# Reading a minibinder's interface with futalosine hydrolase

The binder covers a largely helical surface of futalosine hydrolase from Pedobacter, with some strand and loop alongside. Nonpolar side chains lie there among polar groups and exposed backbone.

Target sequence: MKLLIVAATAPEINLLIQHFDLPDADFIETADFDVLITGVGMTATAFALGRYLNQSYDLVLNLGIAGSFDFSLPLGGLVNIVSDTFSELGAEDHDRFLPIETLGFGKSSYHSTGGPVTAILDELPRVKGITVNKVHGNADSIRQAVTSFQPVAESMEGAAVFYAAAQLQIPAIQVRSISNYVEPRNRERWQIGPAIASLNLWAIRFLTNA

The starting minibinder, 70 residues long: MREDTPADAEEAIRLLKAAIEQLVKHGYTDEQIEGVIRFFARFYPYAVGNPEEFIEEMKRYLREVRRANQ

Folding the sequences together gives this model.
């Protein structure tokens, strides 16, 4: 099995990089898995995957942090994002949002398409995500996103990873740790470092037991 | 399927300690770092034994790391 690990930034996988003594590079080949650092956001992610993802890979593992619309999920907890939607891909019609499917120009939702069935992955809550270019911080826009998509998680890359994997029919999974709640701006509650630590501990265990 | 071993448990605990050290170095609070310890206790039951005793042991380790960094 040839695995590609995909993260937006090196800091998001810092302990993984340290543990496996990986070089400082955006694309890293090892005996057991490869690593691609894409840059932040769906555009950078899709472009980098277009360059590096190919049929030699049997699985894509997307790692990162996420915001949660669900306040019952603990900060620093992990989620298995099993579906993800480009929630901004479409058109406004007055106070409504028309997804790209309604316009007839494509597909905005993508799913995790398998991957190894392991207890380590199965222990994580399965949730829906959205992928955005602008993370929510306004009460009205949050309510609109909840009404339209019923999301649990929010990231800037997740749907782009599933999109790229789907084009090549490569299975993909997305695991993210909750760094913050999606709420009107409250950066004091954001736990980015601890979330990254929890994510990396999980990922190293996953890679060591796979 | 591979089963977890005592050596797997020891490696997992070493990784947690390394994470604690990095979070202290980067200025995170005890409360924030305790969240990581509690996550570990939940998701690594084979390494942990009694979760409450393990959490208290790791909180003592965190205090030692704090003192070492003064």
């Amino acid at each position: 099995m040839k695995l590609l690990i995909v993260a937006a930034t090196a800091p998001e996988i810092n302990l993984l990089i340290q543990h496996f003594d990986l070089p400082d590079a955006d694309f890293i080949e090892t005996a057991d898995f490869d690593v691609l650092i894409t840059g932040v956001g769906m555009t950078a992610t899709a472009f980098a995957l277009g360059r590096y993802l190919n049929q030699s890979y049997d699985l894509v593992l997307n790692l990162g942090i996420a915001g949660s619309f669900d306040f019952s999920l603990p900060l620093g907890g992990l989620v298995n994002i099993v579906s993800d939607t480009f929630s901004e891909l479409g058109a406004e019609d007055h106070d409504r949002f028309l997804p790209i499917e309604t316009l007839g120009f494509g597909k905005s939702s993508y799913h995790s398409t398998g991957g190894p069935v392991t207890a380590i992955l199965d222990e994580l809550p399965r949730v829906k995500g959205i992928t955005v270019n602008k993370v929510h911080g306004n009460a009205d826009s949050i309510r609109q996103a909840v009404t339209s998509f019923q999301p649990v998680a929010e990231s800037m890359e997740g749907a782009a990873v599933f999109y790229a994997a789907a084009q090549l029919q490569i299975p993909a999974i997305q695991v993210r740790s909750i760094s913050n709640y999606v709420e009107p701006r409250n950066r004091e509650r954001w736990q980015i470092g601890p979330a990254i630590a929890s994510l990396n501990l999980w990922a190293i265990r996953f890679l060591t037991n796979a | 399927m591979r089963e977890d071993t005592p050596a797997d448990a020891e490696e997992a605990i070493r990784l947690l300690k390394a994470a604690i050290e990095q979070l202290v170095k980067h200025g995170y609070t005890d409360e924030q770092i305790e969240g990581v310890i509690r996550f570990f206790a939940r998701f690594y039951p084979y390494a942990v034994g009694n979760p409450e005793e393990f959490i208290e042991e790791m909180k003592r380790y965190l205090r030692e790391v704090r003192r070492a960094n003064q």

The structures are computed, so every effect on binding is a prediction and not a measurement. Each variant makes one substitution in the template, meaning the best binder so far, and is compared with it.

## 1. Position 28

Q: What happens with tryptophan in place of Tyr28, in a binder loop?

A: The modelled interaction gets weaker. Tyr28 rests against the target's Gly193 and Pro194 and hydrogen-bonds to the Gly193 backbone. The variant cannot be placed reliably on the target, but tryptophan is larger and has no hydroxyl, so it probably fits this spot less well. Tyrosine stays.

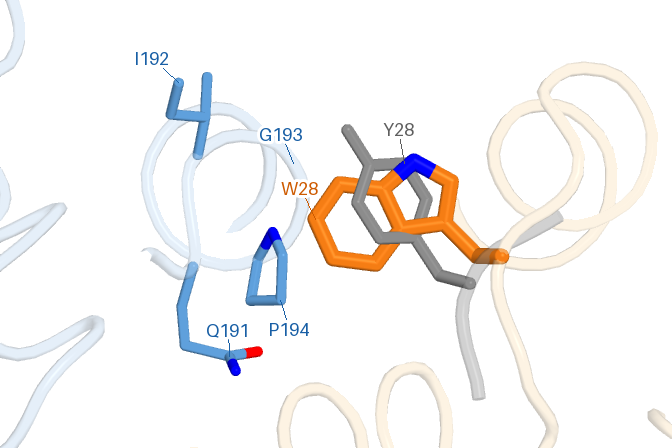
Tryptophan (orange) in place of Tyr28 (gray), with target residues Gln191 to Pro194 in blue. In every panel, a dashed line is a polar contact in that particular model; a bond that most other predictions lack is treated as absent in the text.

## 2. Position 44

Q: How does leucine fare in place of Tyr44, in the loop after the binder's second helix?

A: It weakens the modelled interaction and is not kept. Tyr44 lies against the target's Leu201 and Arg205 and hydrogen-bonds to the backbone of Leu201 and Trp202. The variant's pose is uncertain. Leucine is hydrophobic but offers neither a flat ring nor a hydroxyl, and either loss could matter.

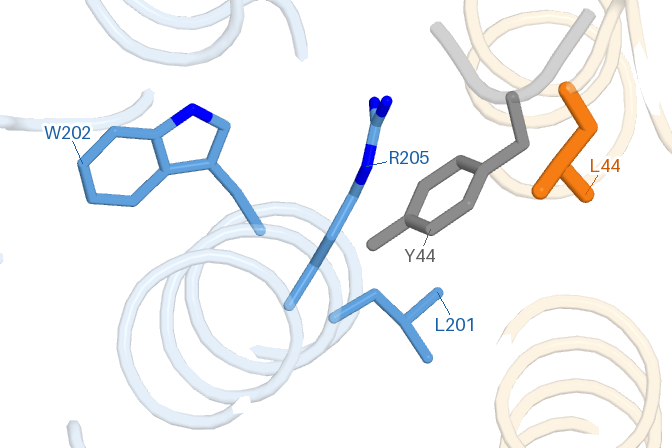
Leucine in place of Tyr44, laid onto the template's pose beside target Leu201, Trp202 and Arg205.

## 3. Position 42

Q: What about leucine in place of Arg42, on the binder's second helix?

A: The modelled interaction becomes weaker, so arginine remains. Arg42 has no lasting contact with the target, and the variant has no dependable pose. The contacts do not explain this result.

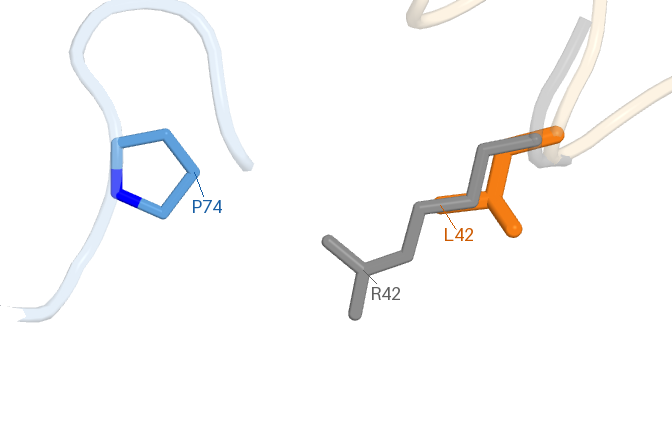
Leucine in place of Arg42, with target Pro74.

## 4. Position 36

Q: On the same helix, what does glutamate do in place of Val36?

A: The result is a weaker modelled interaction. Val36 sits against the target's Pro194 and Ala197, a small nonpolar patch. Where the variant would sit is unclear, but a carboxylate here would probably shed water without finding a compensating partner. The template keeps valine.

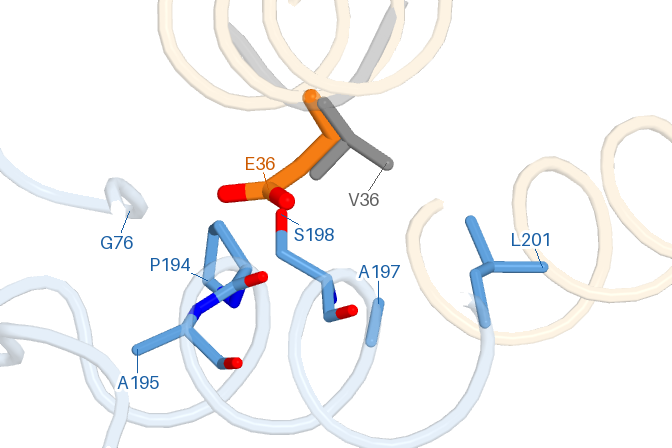
Glutamate in place of Val36, overlaid on the template's pose near target Pro194, Ala197 and Ser198.

## 5. Position 44

Q: What follows from aspartate in place of the binder's loop residue Tyr44?

A: The modelled interaction weakens, and the template stands. No clear binding arrangement emerges. A short, charged side chain seems poorly suited to covering the target's Leu201 or reaching the backbone as tyrosine does, even with the target's positive Arg205 nearby.

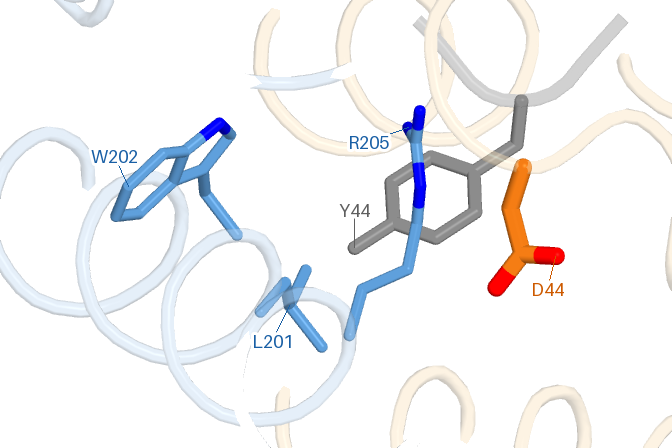
Aspartate in place of Tyr44, with target Leu201, Trp202 and Arg205.

## 6. Position 4

Q: In the binder's opening loop, what is the effect of histidine in place of Asp4?

A: The modelled interaction gets much stronger, and this variant becomes the template. Asp4 forms a salt bridge with the target's Arg205, whereas His4 leans on the target's Ala210 and hydrogen-bonds to its backbone. An exposed salt bridge is often worth little because water already stabilizes both charges. The gain could come from the new contacts, from removing the aspartate, or from both.

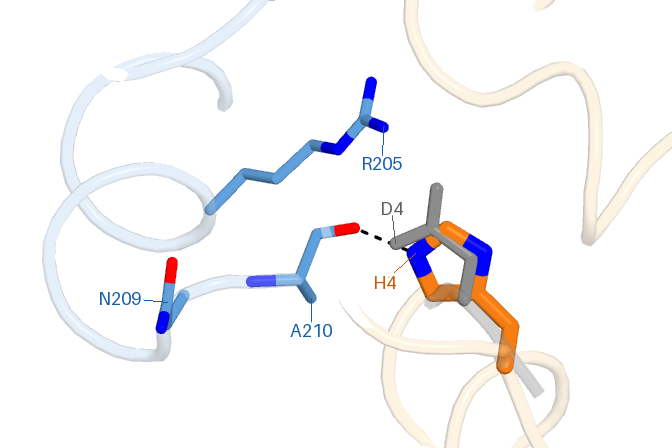
Histidine in place of Asp4, with target Arg205, Asn209 and Ala210.

## 7. Position 44

Q: How does the new template respond to glutamate in place of Tyr44?

A: Its modelled interaction becomes far weaker. In this template the loop tyrosine touches the target's Leu201 and Arg205 and bonds to the Leu201 backbone, while the variant has no trustworthy placement. Glutamate reaches farther than aspartate, yet it too falls short. Together with the leucine variant, this suggests a need for tyrosine's ring, its hydroxyl or both. Tyr44 is retained.

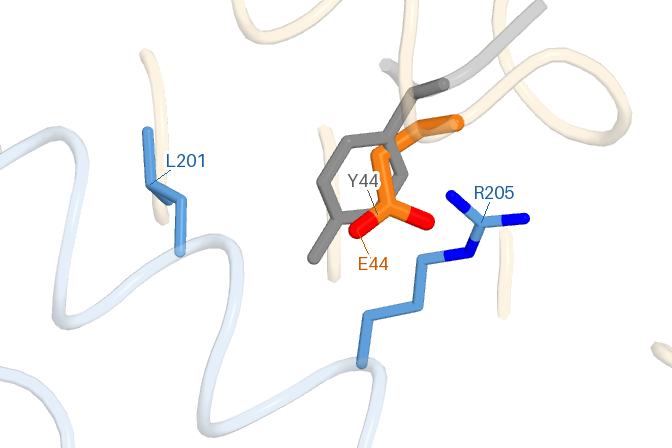
Glutamate in place of Tyr44, with target Leu201 and Arg205.

## 8. Position 18

Q: What does tyrosine do in place of Ala18, on the binder's first helix?

A: It strengthens the modelled interaction and is carried forward. Alanine only grazes the target's Gln18, but tyrosine lies against both Gln18 and Leu15 of the target. The ring probably covers surface that a methyl group cannot reach.

Other contacts shift too. The binder's His4 leaves target Ala210 and hydrogen-bonds to target Asn209, and the binder's Glu11 loses its hydrogen bond to target His19.

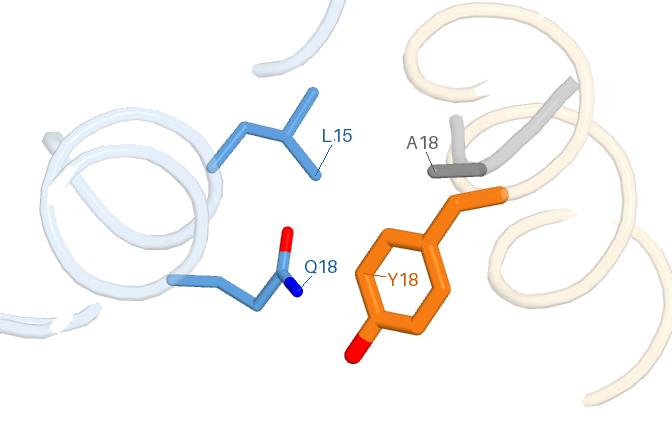
Tyrosine in place of Ala18, with target Leu15 and Gln18.

## 9. Position 11

Q: What comes of reversing a charge on the binder's first helix, with lysine in place of Glu11?

A: The modelled interaction stays about the same. Both side chains rest on the target's His19, which suggests that this contact cares little about the sign of the charge. The binder's Leu15 also picks up a contact with the target's Leu15, without evident benefit. The template keeps Glu11.

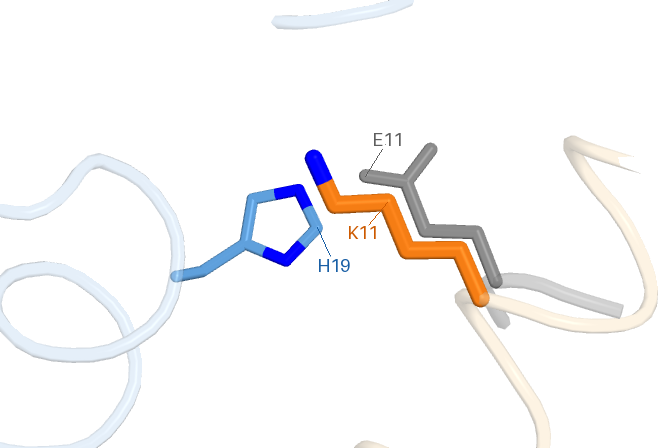
Lysine in place of Glu11, with target His19.

## 10. Position 4

Q: Back in the binder's opening loop, how does leucine fare in place of His4?

A: There is little change in the modelled interaction, and histidine stays. His4 hydrogen-bonds to the target's Arg205 and Asn209, whereas leucine merely brushes Asn209. Elsewhere, the binder's Arg42 gains a hydrogen bond to the backbone of target Glu123, which may compensate. Since leucine serves about as well here, the earlier gain may owe more to removing aspartate than to histidine's particular bonds.

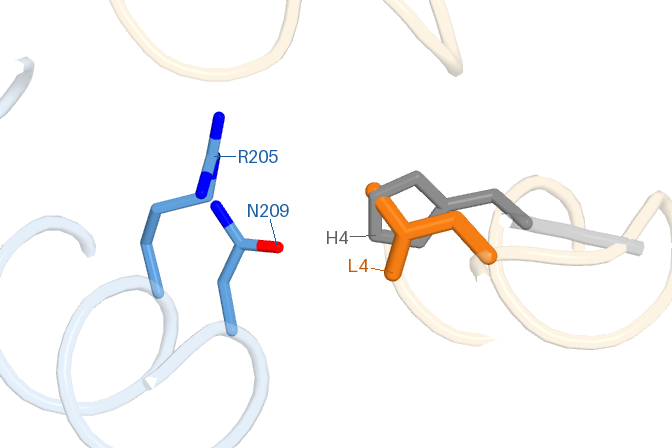
Leucine in place of His4, with target Arg205 and Asn209.

## 11. Position 8

Q: What is the effect of glutamate in place of Asp8, early in the binder's first helix?

A: The modelled interaction holds roughly steady. Neither residue makes a consistent contact with the target, and the substitution preserves the charge while adding a methylene group. The binder's His4 loses its hydrogen bond to target Asn209, apparently at little cost. The template is unchanged.

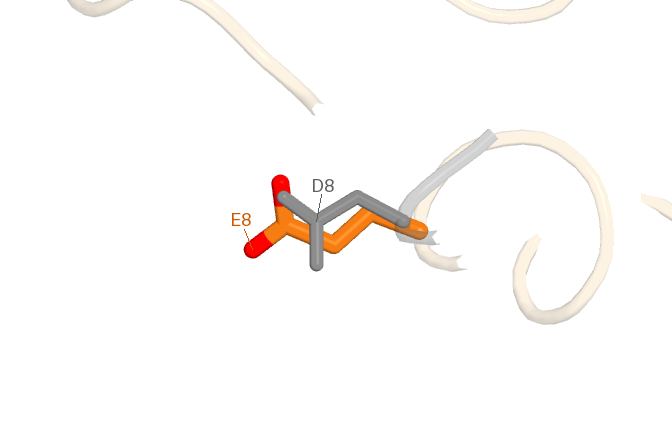
Glutamate in place of Asp8, with no target residue close enough to draw.

## 12. Position 23

Q: Farther along that helix, what happens with tyrosine in place of Leu23?

A: The modelled interaction weakens sharply. Leu23 fits against the target's Gly193 and Pro194, the patch that the binder's Tyr28 also covers. The variant's position on the target is unresolved, but a longer, rigid side chain with a polar tip plausibly crowds this shared space. Leucine remains.

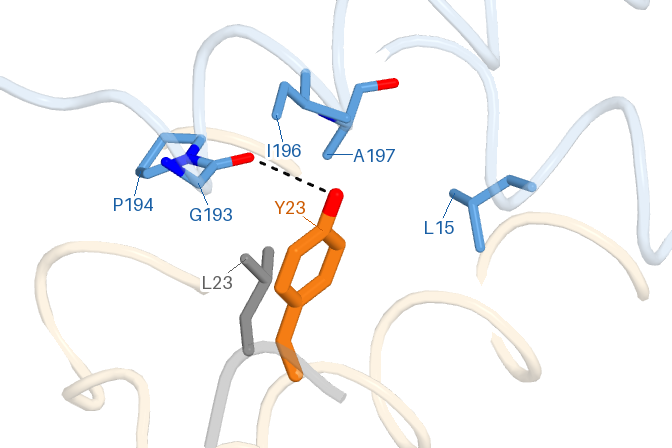
Tyrosine in place of Leu23, with target Leu15, Gly193, Pro194, Ile196 and Ala197.

## 13. Position 15

Q: What about phenylalanine in place of the binder's Leu15, also on the first helix?

A: This gives a much weaker modelled interaction and is set aside. The leucine nestles against the target's Leu201 and Ile204, and no reliable pose is found with phenylalanine. Both residues are hydrophobic, so the likely difficulty is shape: a broad ring may not fit where a branched side chain does.

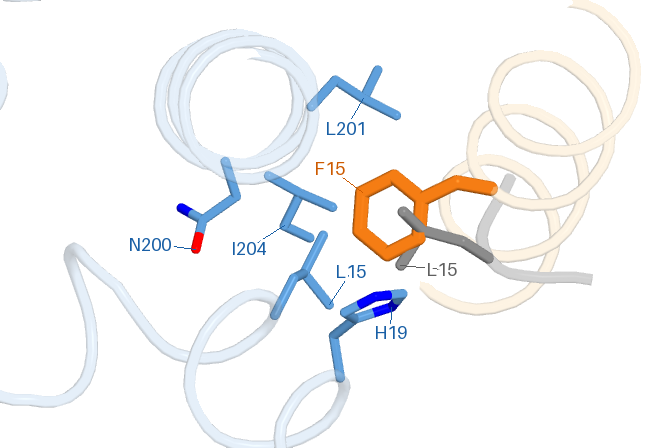
Phenylalanine in place of binder Leu15, with target Leu15, His19, Asn200, Leu201 and Ile204.

## 14. Position 40

Q: On the binder's second helix, what does tyrosine do in place of Phe40?

A: The modelled interaction gets far weaker, so Phe40 stays. Its ring presses on the target's Leu201. Tyrosine adds only a hydroxyl, yet the variant cannot be positioned with any certainty. That group may clash or be buried without a partner, either at the interface or within the binder's own fold.

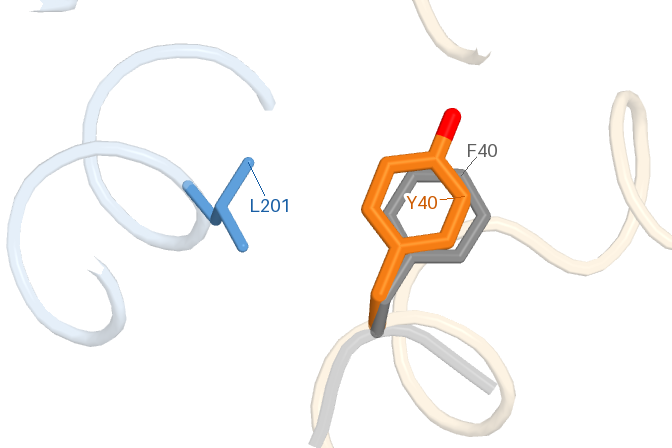
Tyrosine in place of Phe40, with target Leu201.

## 15. Position 39

Q: One residue earlier on that helix, how does asparagine fare in place of Phe39?

A: The modelled interaction grows stronger, making this variant the template. Phe39 contacts the target's Leu78, Ser198, Leu201 and Trp202. Asn39 still rests on Ser198 and hydrogen-bonds both to it and to the backbone of target Gly76.

Meanwhile, the binder's Phe43 moves from target Ile120 and Leu124 onto Leu78 and Leu201, and the binder's His4 loses its bond to target Asn209. A reasonable reading is that the small amide satisfies polar groups while Phe43 takes over part of the vacated nonpolar surface.

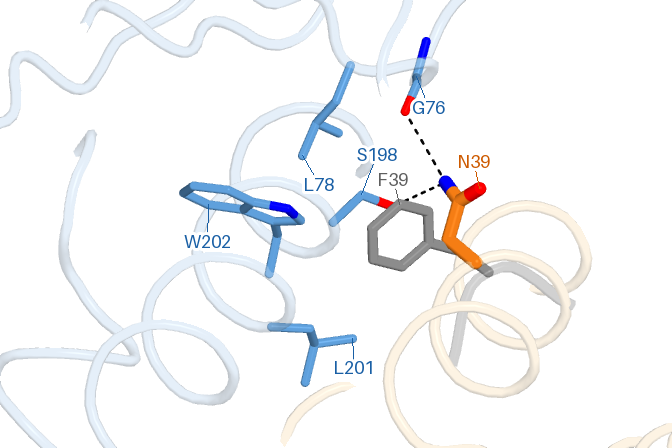
Asparagine in place of Phe39, with target Gly76, Leu78, Ser198, Leu201 and Trp202.

## 16. Position 11

Q: With Asn39 in the template, what is the effect of lysine in place of Glu11 on the first helix?

A: The modelled interaction is essentially unchanged. Either side chain again lies against the target's His19, supporting the idea that both charges are tolerated. Glutamate is kept.

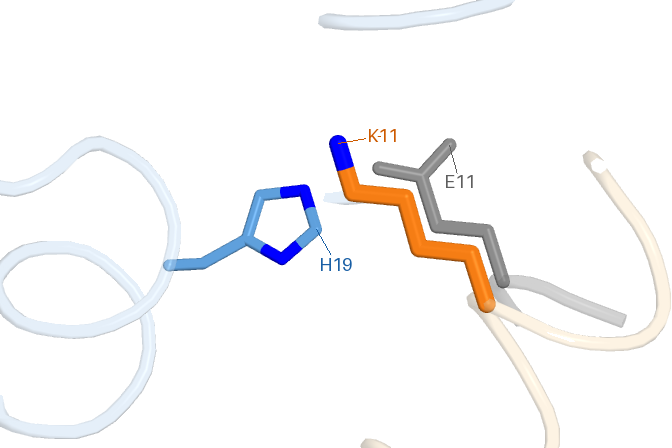
Lysine in place of Glu11, beside target His19.

## What the target asks of a binder

The best design overall is variant 15, with histidine in place of Asp4, tyrosine in place of Ala18 and asparagine in place of Phe39. Its modelled interaction is far stronger than that of the starting design, and its interface is predicted with confidence.

Final sequence: MREHTPADAEEAIRLLKYAIEQLVKHGYTDEQIEGVIRNFARFYPYAVGNPEEFIEEMKRYLREVRRANQ

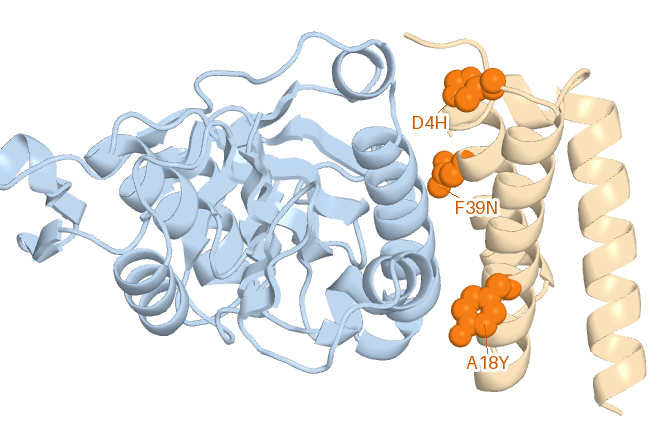
The whole final complex, with the target pale blue, the binder pale orange and the side chains that differ from the start as orange spheres.

The predictions favor a close fit along the target helix running from Gly193 to Arg205. At one end, the binder's Leu23, Tyr28 and Val36 gather around target Pro194. Toward the other, the binder's Leu15, Phe40, Phe43 and Tyr44 surround target Leu201. The preferred side chains are aliphatic at binder positions 15, 23 and 36, a ring without a hydroxyl at 40, and tyrosines that combine packing with bonds to the target's backbone at 28 and 44.

Around this core, they favor a large ring at binder position 18 to cover target Leu15 and Gln18, and a small amide at 39 to meet target Gly76 and Ser198. Binder position 4 does better with histidine than aspartate, and leucine serves about as well as histidine. Position 11 accepts either charge, and position 8 either acid.

The predictions argue against bulkier rings at binder positions 15, 23 and 28, acids at 36 and 44, tyrosine at 40, and leucine at 42 or 44. They favor adding bulk where a small side chain scarcely reaches the target and supplying partners for its polar groups, while preserving the fit around the target's Pro194 and Leu201.